# Mutating a minibinder against a bacterial tetrapyrrole methylase domain

Target, from a bacterial tetrapyrrole methylase domain-containing protein: MKNNNEGRLTIISLPIGNLKDITIRALEELESSDLIFCEDTRTTIKLLNHYNIKNKLMSYHEHSDVKTRKFIIDEIENGKNVSLVSDASTPLFQTLVIN

Starting binder, 84 residues: DDLDEEIEELYNEIQELIEEIQKLAKGKFKNFLFHNFIFAFDHDHDHDHDHDFDHRLYYLQIRAQFFAPIKTLRQFLRDLKALQ

Backbone model:
């Protein structure tokens, strides 16, 4: 399926509030990726550390500078397997859940 | 019910965004031909709803897990378009 020169983008939607809800498939993809981008590195690094996943982690969001936003695309174009993580820790959801 | 329809609409939006990203990447980048999407919440571990399970909270969690990647996909699509 995958060619040596083809990059891959995998979008991973993380569980909300409980790291134990993450699937084995998601953990395998995070571990096998060449690079992980996420909106909030603080949340994602906690998950990676909990599961002892050693991988490069960078932030990616609309307020990142242009070079950072271009870098994710360049890595895929260069044949890298990239995971882009979105977490569901939005302020609205946290308000509804907490109290 | 209305919540099931909302989840399906969010899923369809995700699929539409993925298709648009794949189309643009295929036409613009020769080395960007594959795209995959993984929901990382555990349907298999949480497939049985017991007596104490808060179905409303679970539904809100699932909805947010569909909504969050839409934001991420839209941002990635914007960045992909900007590299024209």
């Amino acid at each position: 399926m995958k060619n040596n020169n083809e990059g891959r983008l995998t979008i991973i939607s993380l569980p909300i509030g409980n790291l134990k809800d993450i699937t084995i498939r998601a953990l395998e993809e995070l571990e096998s990726s060449d690079l992980i981008f996420c909106e909030d590195t603080r949340t994602t690094i906690k998950l990676l550390n909990h599961y002892n996943i050693k991988n490069k982690l960078m932030s990616y969001h609309e307020h990142s500078d242009v070079k950072t936003r271009k870098f994710i695309i360049d890595e895929i174009e260069n044949g890298k397997n990239v995971s882009l993580v979105s977490d569901a820790s939005t302020p609205l959801f946290q308000t509804l859940v907490i109290n | 019910d209305d919540l099931d329809e909302e989840i399906e609409e969010l899923y369809n939006e995700i699929q539409e965004l993925i298709e648009e990203i794949q189309k643009l990447a295929k036409g613009k980048f020769k080395n960007f031909l594959f795209h995959n999407f993984i929901f990382a919440f555990d349907h298999d571990h949480d497939h049985d709803h017991d007596h104490d399970f808060d179905h409303r909270l679970y539904y809100l969690q699932i909805r947010a897990q569909f909504f969050a990647p839409i934001k991420t996909l839209r941002q990635f699509l914007r960045d992909l378009k900007a590299l024209q």

The site centred on a target strand running from Gly7 to Ser13. Two short binder strands lay along it, forming backbone hydrogen bonds as in a β-sheet, and led into a loop near target Ile22. The binder's helix 2 stretched from target Ile16 and Phe93, past Glu39 and Tyr60, to a target helix bearing Arg69, Ile72, Ile73 and Ile76.

All structures and effects described here came from computation, with no laboratory measurement. Each variant was compared with its parent, the best design up to that point. Mutations were always in the binder and came in threes, so the part played by any one is an inference.

## The helix face near target Tyr60

Variant 1 combined Lys71→Ile, Asp79→Lys and Leu83→Met, and was a far poorer predicted binder. No reliable complex could be modelled, leaving only the old contacts as a guide. Lys71 had formed a salt bridge with target Glu39, while Asp79 had paired with target Arg69 and hydrogen-bonded to Tyr60. Losing both charge pairs, and putting a positive lysine beside that arginine, probably mattered more than the mild change at 83.

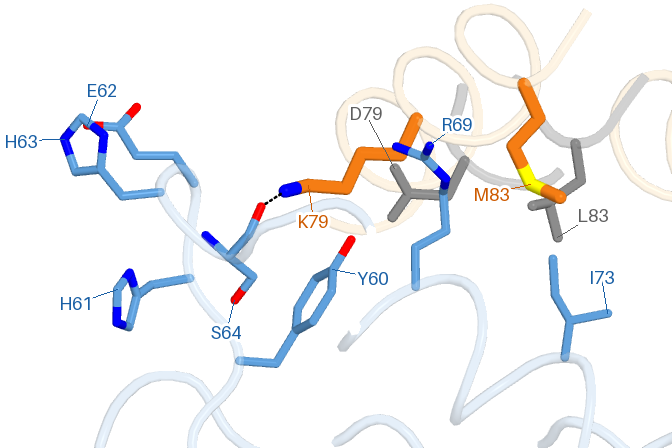
Asp79→Lys and Leu83→Met near target Tyr60, Arg69 and Ile73, with old side chains gray, new ones orange and target residues blue. Dashes in these pictures mark polar contacts in a single prediction; some don't hold up in repeat predictions, and the text doesn't count them.

With Phe34→Tyr, Ala40→Gln and Phe76→Trp, computed binding went down in variant 2. The larger tryptophan kept much of the hydrophobic pocket around target Leu9, Ile72 and Ile73, but lost Ile76. Tyr34 moved from target Arg8 and Leu9 to Ile11, and Gln40 gave up alanine's backbone bond to target Ser13. The whole binder shifted, and its Asn36 came unpaired from the target strand.

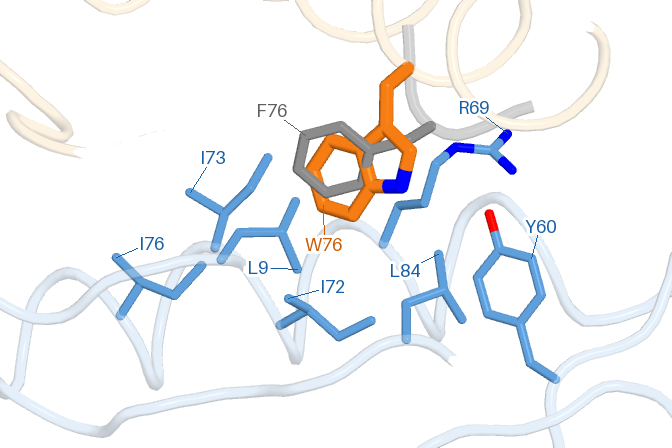
Phe76→Trp among target Leu9, Ile72, Ile73, Ile76 and Leu84.

Variant 3, carrying Leu33→Asn, Phe76→Tyr and Asp79→Leu, was predicted to diminish binding sharply. Its placement on the target was too uncertain to show new contacts. Leu33 had only grazed the target, but tyrosine brought a hydroxyl to a hydrophobic pocket, and leucine could not replace Asp79's bonds to target Tyr60 and Arg69.

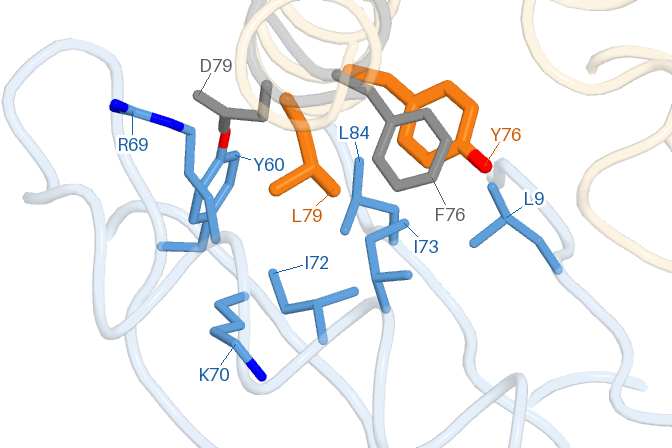
Phe76→Tyr and Asp79→Leu near target Leu9, Tyr60, Arg69 and Ile73.

## Strand 2 and the loop beyond it

Phe39→Trp, Gln61→Asp and Ala68→Ile made variant 4 a weaker predicted binder. Trp39 lost the contact with target Ser13, and Asp61 stayed at the margin. Ile68 pressed against target Ile16 and Ser86 to Ala88, where alanine had made only light contact. The binder shifted and lost backbone bonds to target Leu9 and Ile11, suggesting that the added bulk displaced the strand.

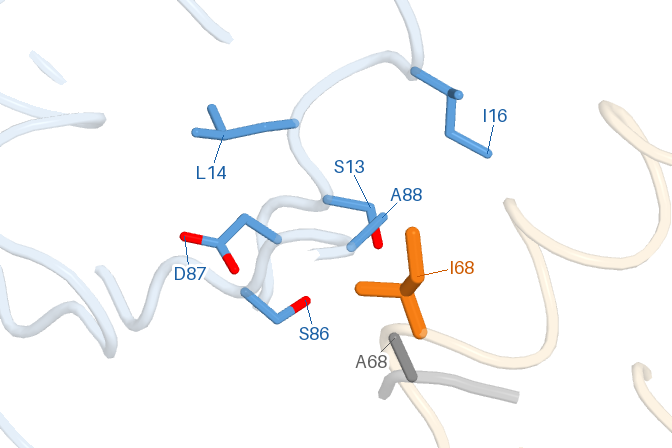
Ala68→Ile beside target Ile16, Ser86, Asp87 and Ala88.

Variant 5 introduced Lys28→Gln, Ala40→Pro and Gln75→Met, which together were predicted to boost binding. Residue 28 made no lasting contact in either form. Proline, which has no backbone NH, gave up alanine's hydrogen bond to target Ser13 but settled against Ser13 and Pro15, and its ring may have steadied the loop. Met75 offered a nonpolar chain to target Tyr60 and His61, where glutamine had touched Tyr60 and Glu62. This variant became the parent.

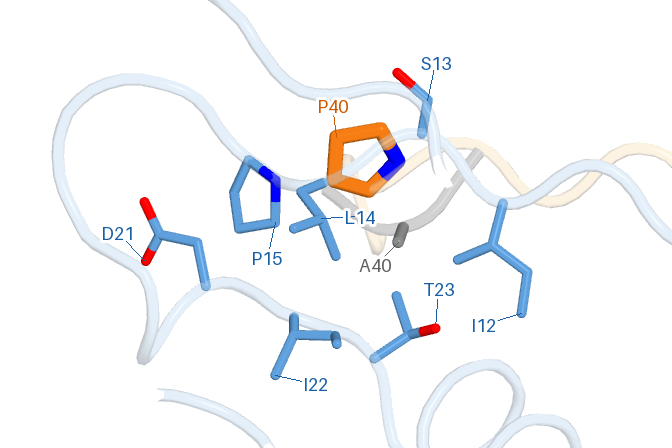
Ala40→Pro beside target Ser13, Leu14 and Pro15.

Computed binding fell in variant 6, which had Lys30→Arg, Phe37→Tyr and Leu83→Ile. Residue 30 remained peripheral. Tyr37 touched target Ser13 instead of Ile11, perhaps because its hydroxyl suited the more polar neighbour. Ile83 kept target Ile73 but no longer reached Lys70, and binder Phe34 lost its packing against target Leu9.

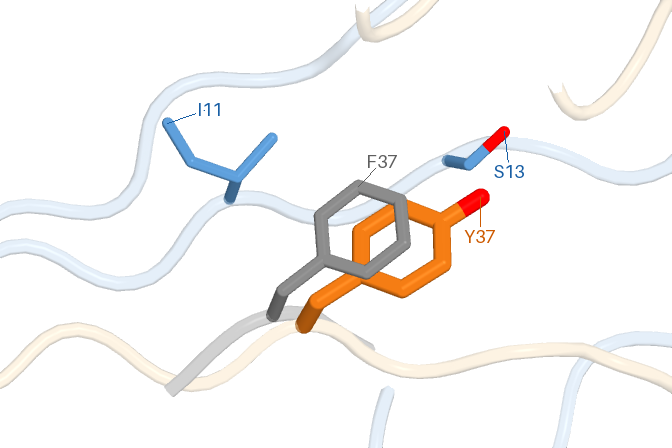
Phe37→Tyr near target Ile11 and Ser13.

Variant 7, with Pro40→Arg, Phe67→Met and Lys71→Val, was expected to be a weaker binder. Arg40 left target Ser13 and Pro15 and only brushed Asp21 and Thr23, forming no salt bridge. Met67 lost phenylalanine's hydrophobic contacts with target Leu92 and Leu96. Val71 found target Phe93 and Leu96, but had no charge to offer Glu39.

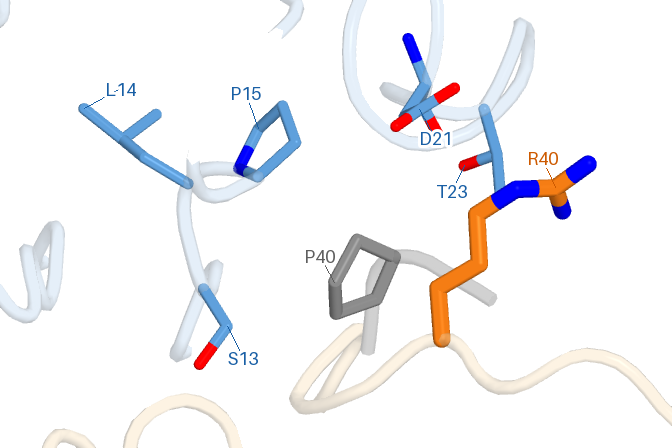
Pro40→Arg near target Ser13, Pro15, Asp21 and Thr23.

Phe32→Tyr, Phe37→Leu and Leu57→Lys gave a poorer predicted binder in variant 8. Tyr32 kept target Ile76 but lost Leu9, and Lys57 left the edge of the interface. Leu37 now met target Thr10, Ile12, Arg25 and Ala26, and took over the backbone bond to Ile11 from binder Asn36. The strand had apparently slipped out of register, so these new contacts need not have been a gain.

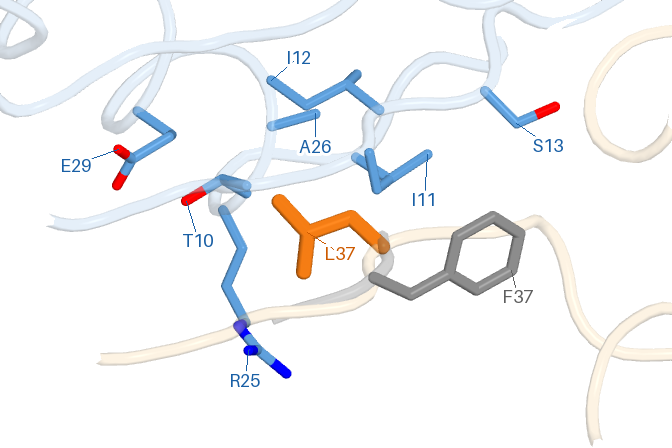
Phe37→Leu among target Thr10, Ile11, Ile12, Arg25 and Ala26.

In variant 9, Pro40→Ala, Gln65→Asn and Phe67→Leu lowered computed binding. Ala40 and Leu67 both fell out of regular contact. Gln65 had hydrogen-bonded to the backbone of target Leu14 and Ile16 and lain against Pro15. Asparagine has the same amide on a shorter chain and evidently could not reach, leaving only a bond from its backbone to target Ser13.

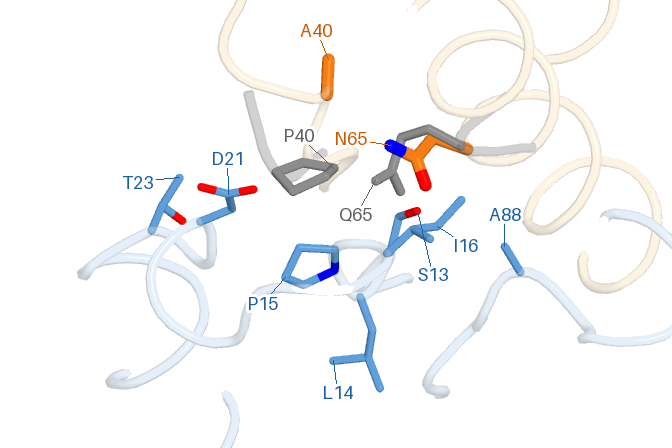
Gln65→Asn and Pro40→Ala around target Ser13, Leu14, Pro15 and Ile16.

## Along target Thr10 to Thr23

Variant 10 carried Pro40→Ile, Ala68→Met and Arg78→Asp, and was expected to be a much weaker binder. Arg78 had sat near the like-charged target Arg69, but aspartate formed no salt bridge in its place. Ile40 lost proline's contacts. Met68 spread across target Ile16, Ser86 and Asp87 without alanine's backbone bond to Ser86, and binder Asn36 lost its pairing with target Ile11, possibly through crowding.

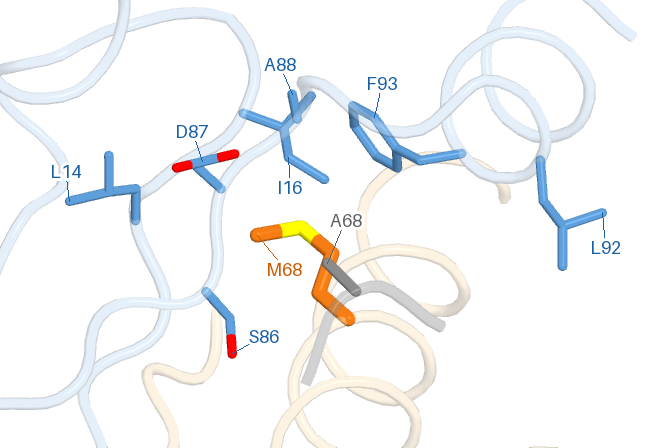
Ala68→Met against target Ile16, Ser86 and Asp87.

With Asn36→Arg, Phe37→Val and Asp42→Asn, computed binding went up in variant 11. Arg36 kept the backbone bond to target Ile11, although its charge lay near Arg25. Val37 preserved the packing on Ile11 with a β-branched side chain, a shape that favours strands. Asn42, like the aspartate before it, stayed clear of the target. The main gains were nearby, where binder His35 hydrogen-bonded to target Thr10 and binder Phe41 formed a backbone bond with target Asp21. This variant took over as the parent.

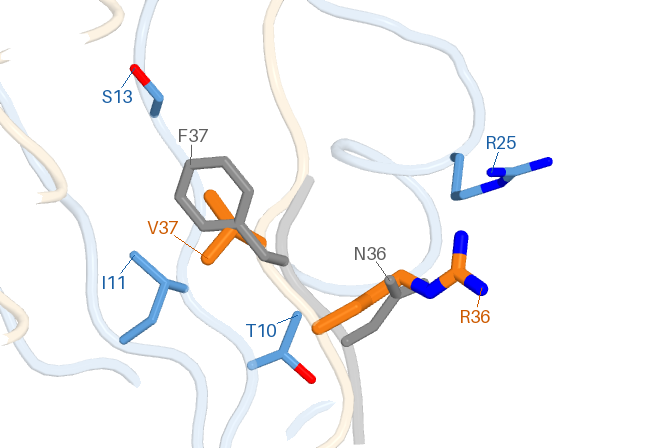
Asn36→Arg and Phe37→Val along target Thr10, Ile11, Ser13 and Arg25.

His35→Ala, Ile38→Asp and Pro40→Ile were predicted to diminish binding in variant 12. Ala35 lost the bonds to target Leu9 and Thr10. Asp38 kept its backbone pairing and gained a salt bridge with target Arg25, but surrendered isoleucine's packing across Thr10, Arg25, Ala26 and Glu29. Ile40 retained proline's contacts this time, so the cost more likely lay at 35 and 38.

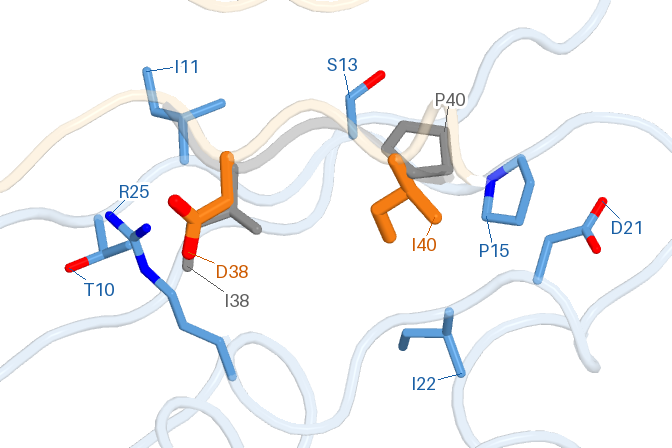
Ile38→Asp and Pro40→Ile near target Thr10, Ser13, Pro15 and Arg25.

Variant 13 combined Ile38→Asp with Phe67→Val and Leu80→Phe, and computed binding dropped steeply. Here Asp38 held neither its packing nor its backbone bonds, and the parent's bonds to target Thr10 and Asp21 also disappeared. Val67 picked up target Leu92 and Leu96, while Phe80 simply kept leucine's contact with target Ile73. The loosened strand seemed the likeliest cause.

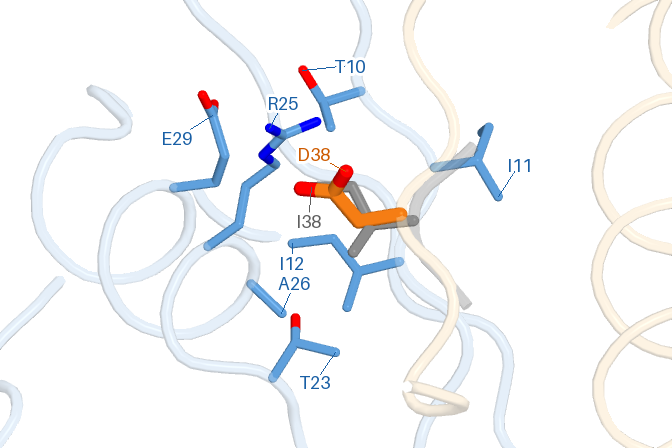
Ile38→Asp near target Thr10, Ile11, Arg25, Ala26 and Glu29.

A far poorer predicted binder came from Pro40→Leu, Pro69→Lys and Leu80→Phe in variant 14. Leu40 exchanged target Asp21 for Leu14 and Ile22, and Phe80 again found no new partner. Pro69 had fitted against target Ser13 and Ser86. Lysine hydrogen-bonded to Ser13 but brought a long, charged chain up to hydrophobic Ile11, which may explain why the binder lost bonds to target Gly7 and Thr10.

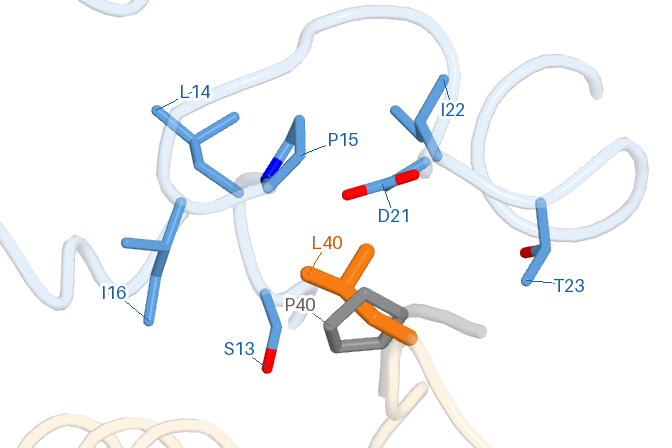
Pro40→Leu beside target Ser13, Leu14, Pro15 and Ile22.

## Helix 2 beside target Ile16 and Ser86

Variant 15, with Phe34→Tyr, Ala68→Leu and Lys71→Thr, was expected to bind more weakly. Threonine, short and uncharged, lost both the salt bridge to target Glu39 and the contact with Phe93. Leu68 extended to target Asp87. Tyr34 left target Ile11 for Arg8 and took up the backbone bond to Leu9 that binder Leu33 had held, suggesting another change of register.

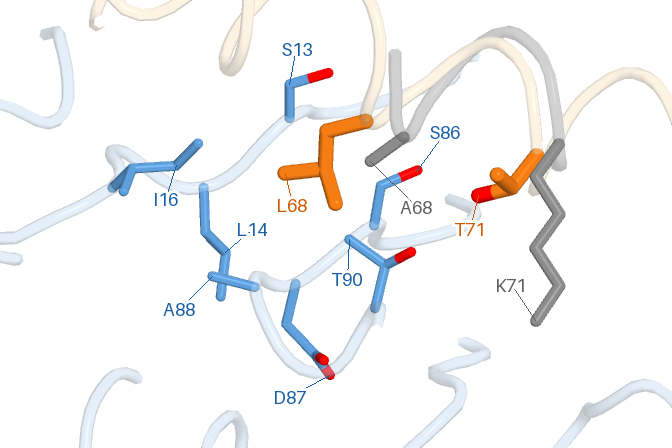
Ala68→Leu and Lys71→Thr, with target Ser86, Asp87 and Ala88.

Gln61→Leu, Gln65→Met and Arg78→Ile reduced computed binding in variant 16. Leu61 touched target Ile16 much as glutamine had. Met65 did too, but without a side-chain amide it lost the hydrogen bond to that residue's backbone. Ile78 likewise lost arginine's bond to the backbone of target Glu62, and binder Phe41 came away from target Asp21 and Thr23.

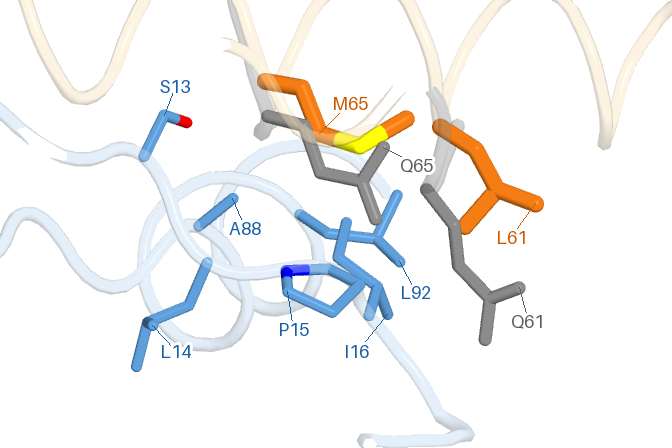
Gln65→Met and Gln61→Leu near target Pro15 and Ile16.

Variant 17 brought together Lys30→Met, Arg63→Ala and Ala68→Leu, and was predicted to diminish binding greatly. Met30 gained contact with target Glu77, and residue 63 stayed off the interface. Leu68 reached target Ile16, Asp87, Ala88 and Phe93, while distant binder Phe29 lost target Ile73 and Glu77. Bulk at 68 may have tilted the binder, though the contacts did not fully explain so large a fall.

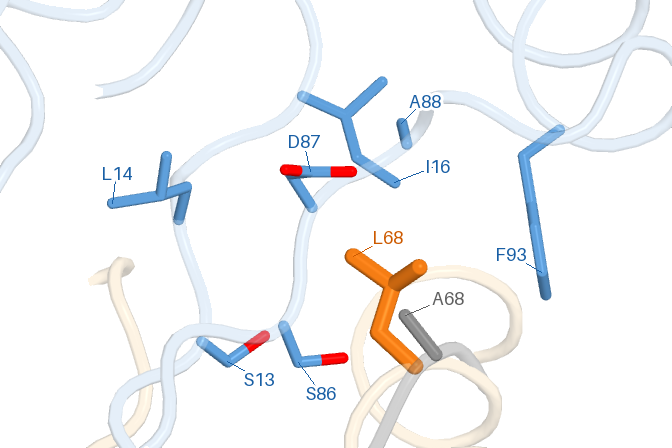
Ala68→Leu among target Ile16, Ser86, Asp87, Ala88 and Phe93.

## The interface as a whole

The best design was variant 11, a far better predicted binder than the starting design, with a confidently modelled interface. It carried Lys28→Gln, Asn36→Arg, Phe37→Val, Ala40→Pro, Asp42→Asn and Gln75→Met.

Final binder: DDLDEEIEELYNEIQELIEEIQKLAKGQFKNFLFHRVIFPFNHDHDHDHDHDFDHRLYYLQIRAQFFAPIKTLRMFLRDLKALQ

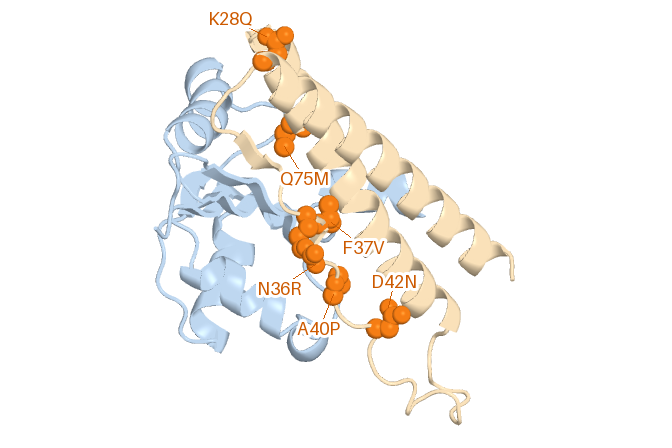
The final complex, with the target pale blue, the binder pale orange and side chains that differ from the start as orange spheres.

The predictions favoured a binder whose residues 31 to 38 stayed paired, backbone to backbone, with target Gly7 to Ser13. Along that stretch they favoured His35 bonded to target Thr10, a compact valine at 37 on target Ile11, and a hydrophobic isoleucine at 38 against target Thr10 and Ala26. In the following loop, proline at 40 suited target Ser13 and Pro15.

On helix 2, they favoured Phe76 in the pocket formed by target Leu9, Ile72, Ile73 and Ile76, with Met75 against target Tyr60. Polar groups belonged where the target offered a partner: Gln65 for the backbone of target Ile16, Lys71 for target Glu39, and Asp79 for target Tyr60 and Arg69. Facing target Ser86, positions 68 and 69 did best as compact alanine and proline.

Although no mutation was tested alone, the predictions argued against bulk at 68, aspartate at 38, replacing Pro40, removing either helix salt bridge, and enlarging the phenylalanines at 32, 34 and 76. Extra side-chain contacts repeatedly failed to help when they came at the expense of the strand pairing.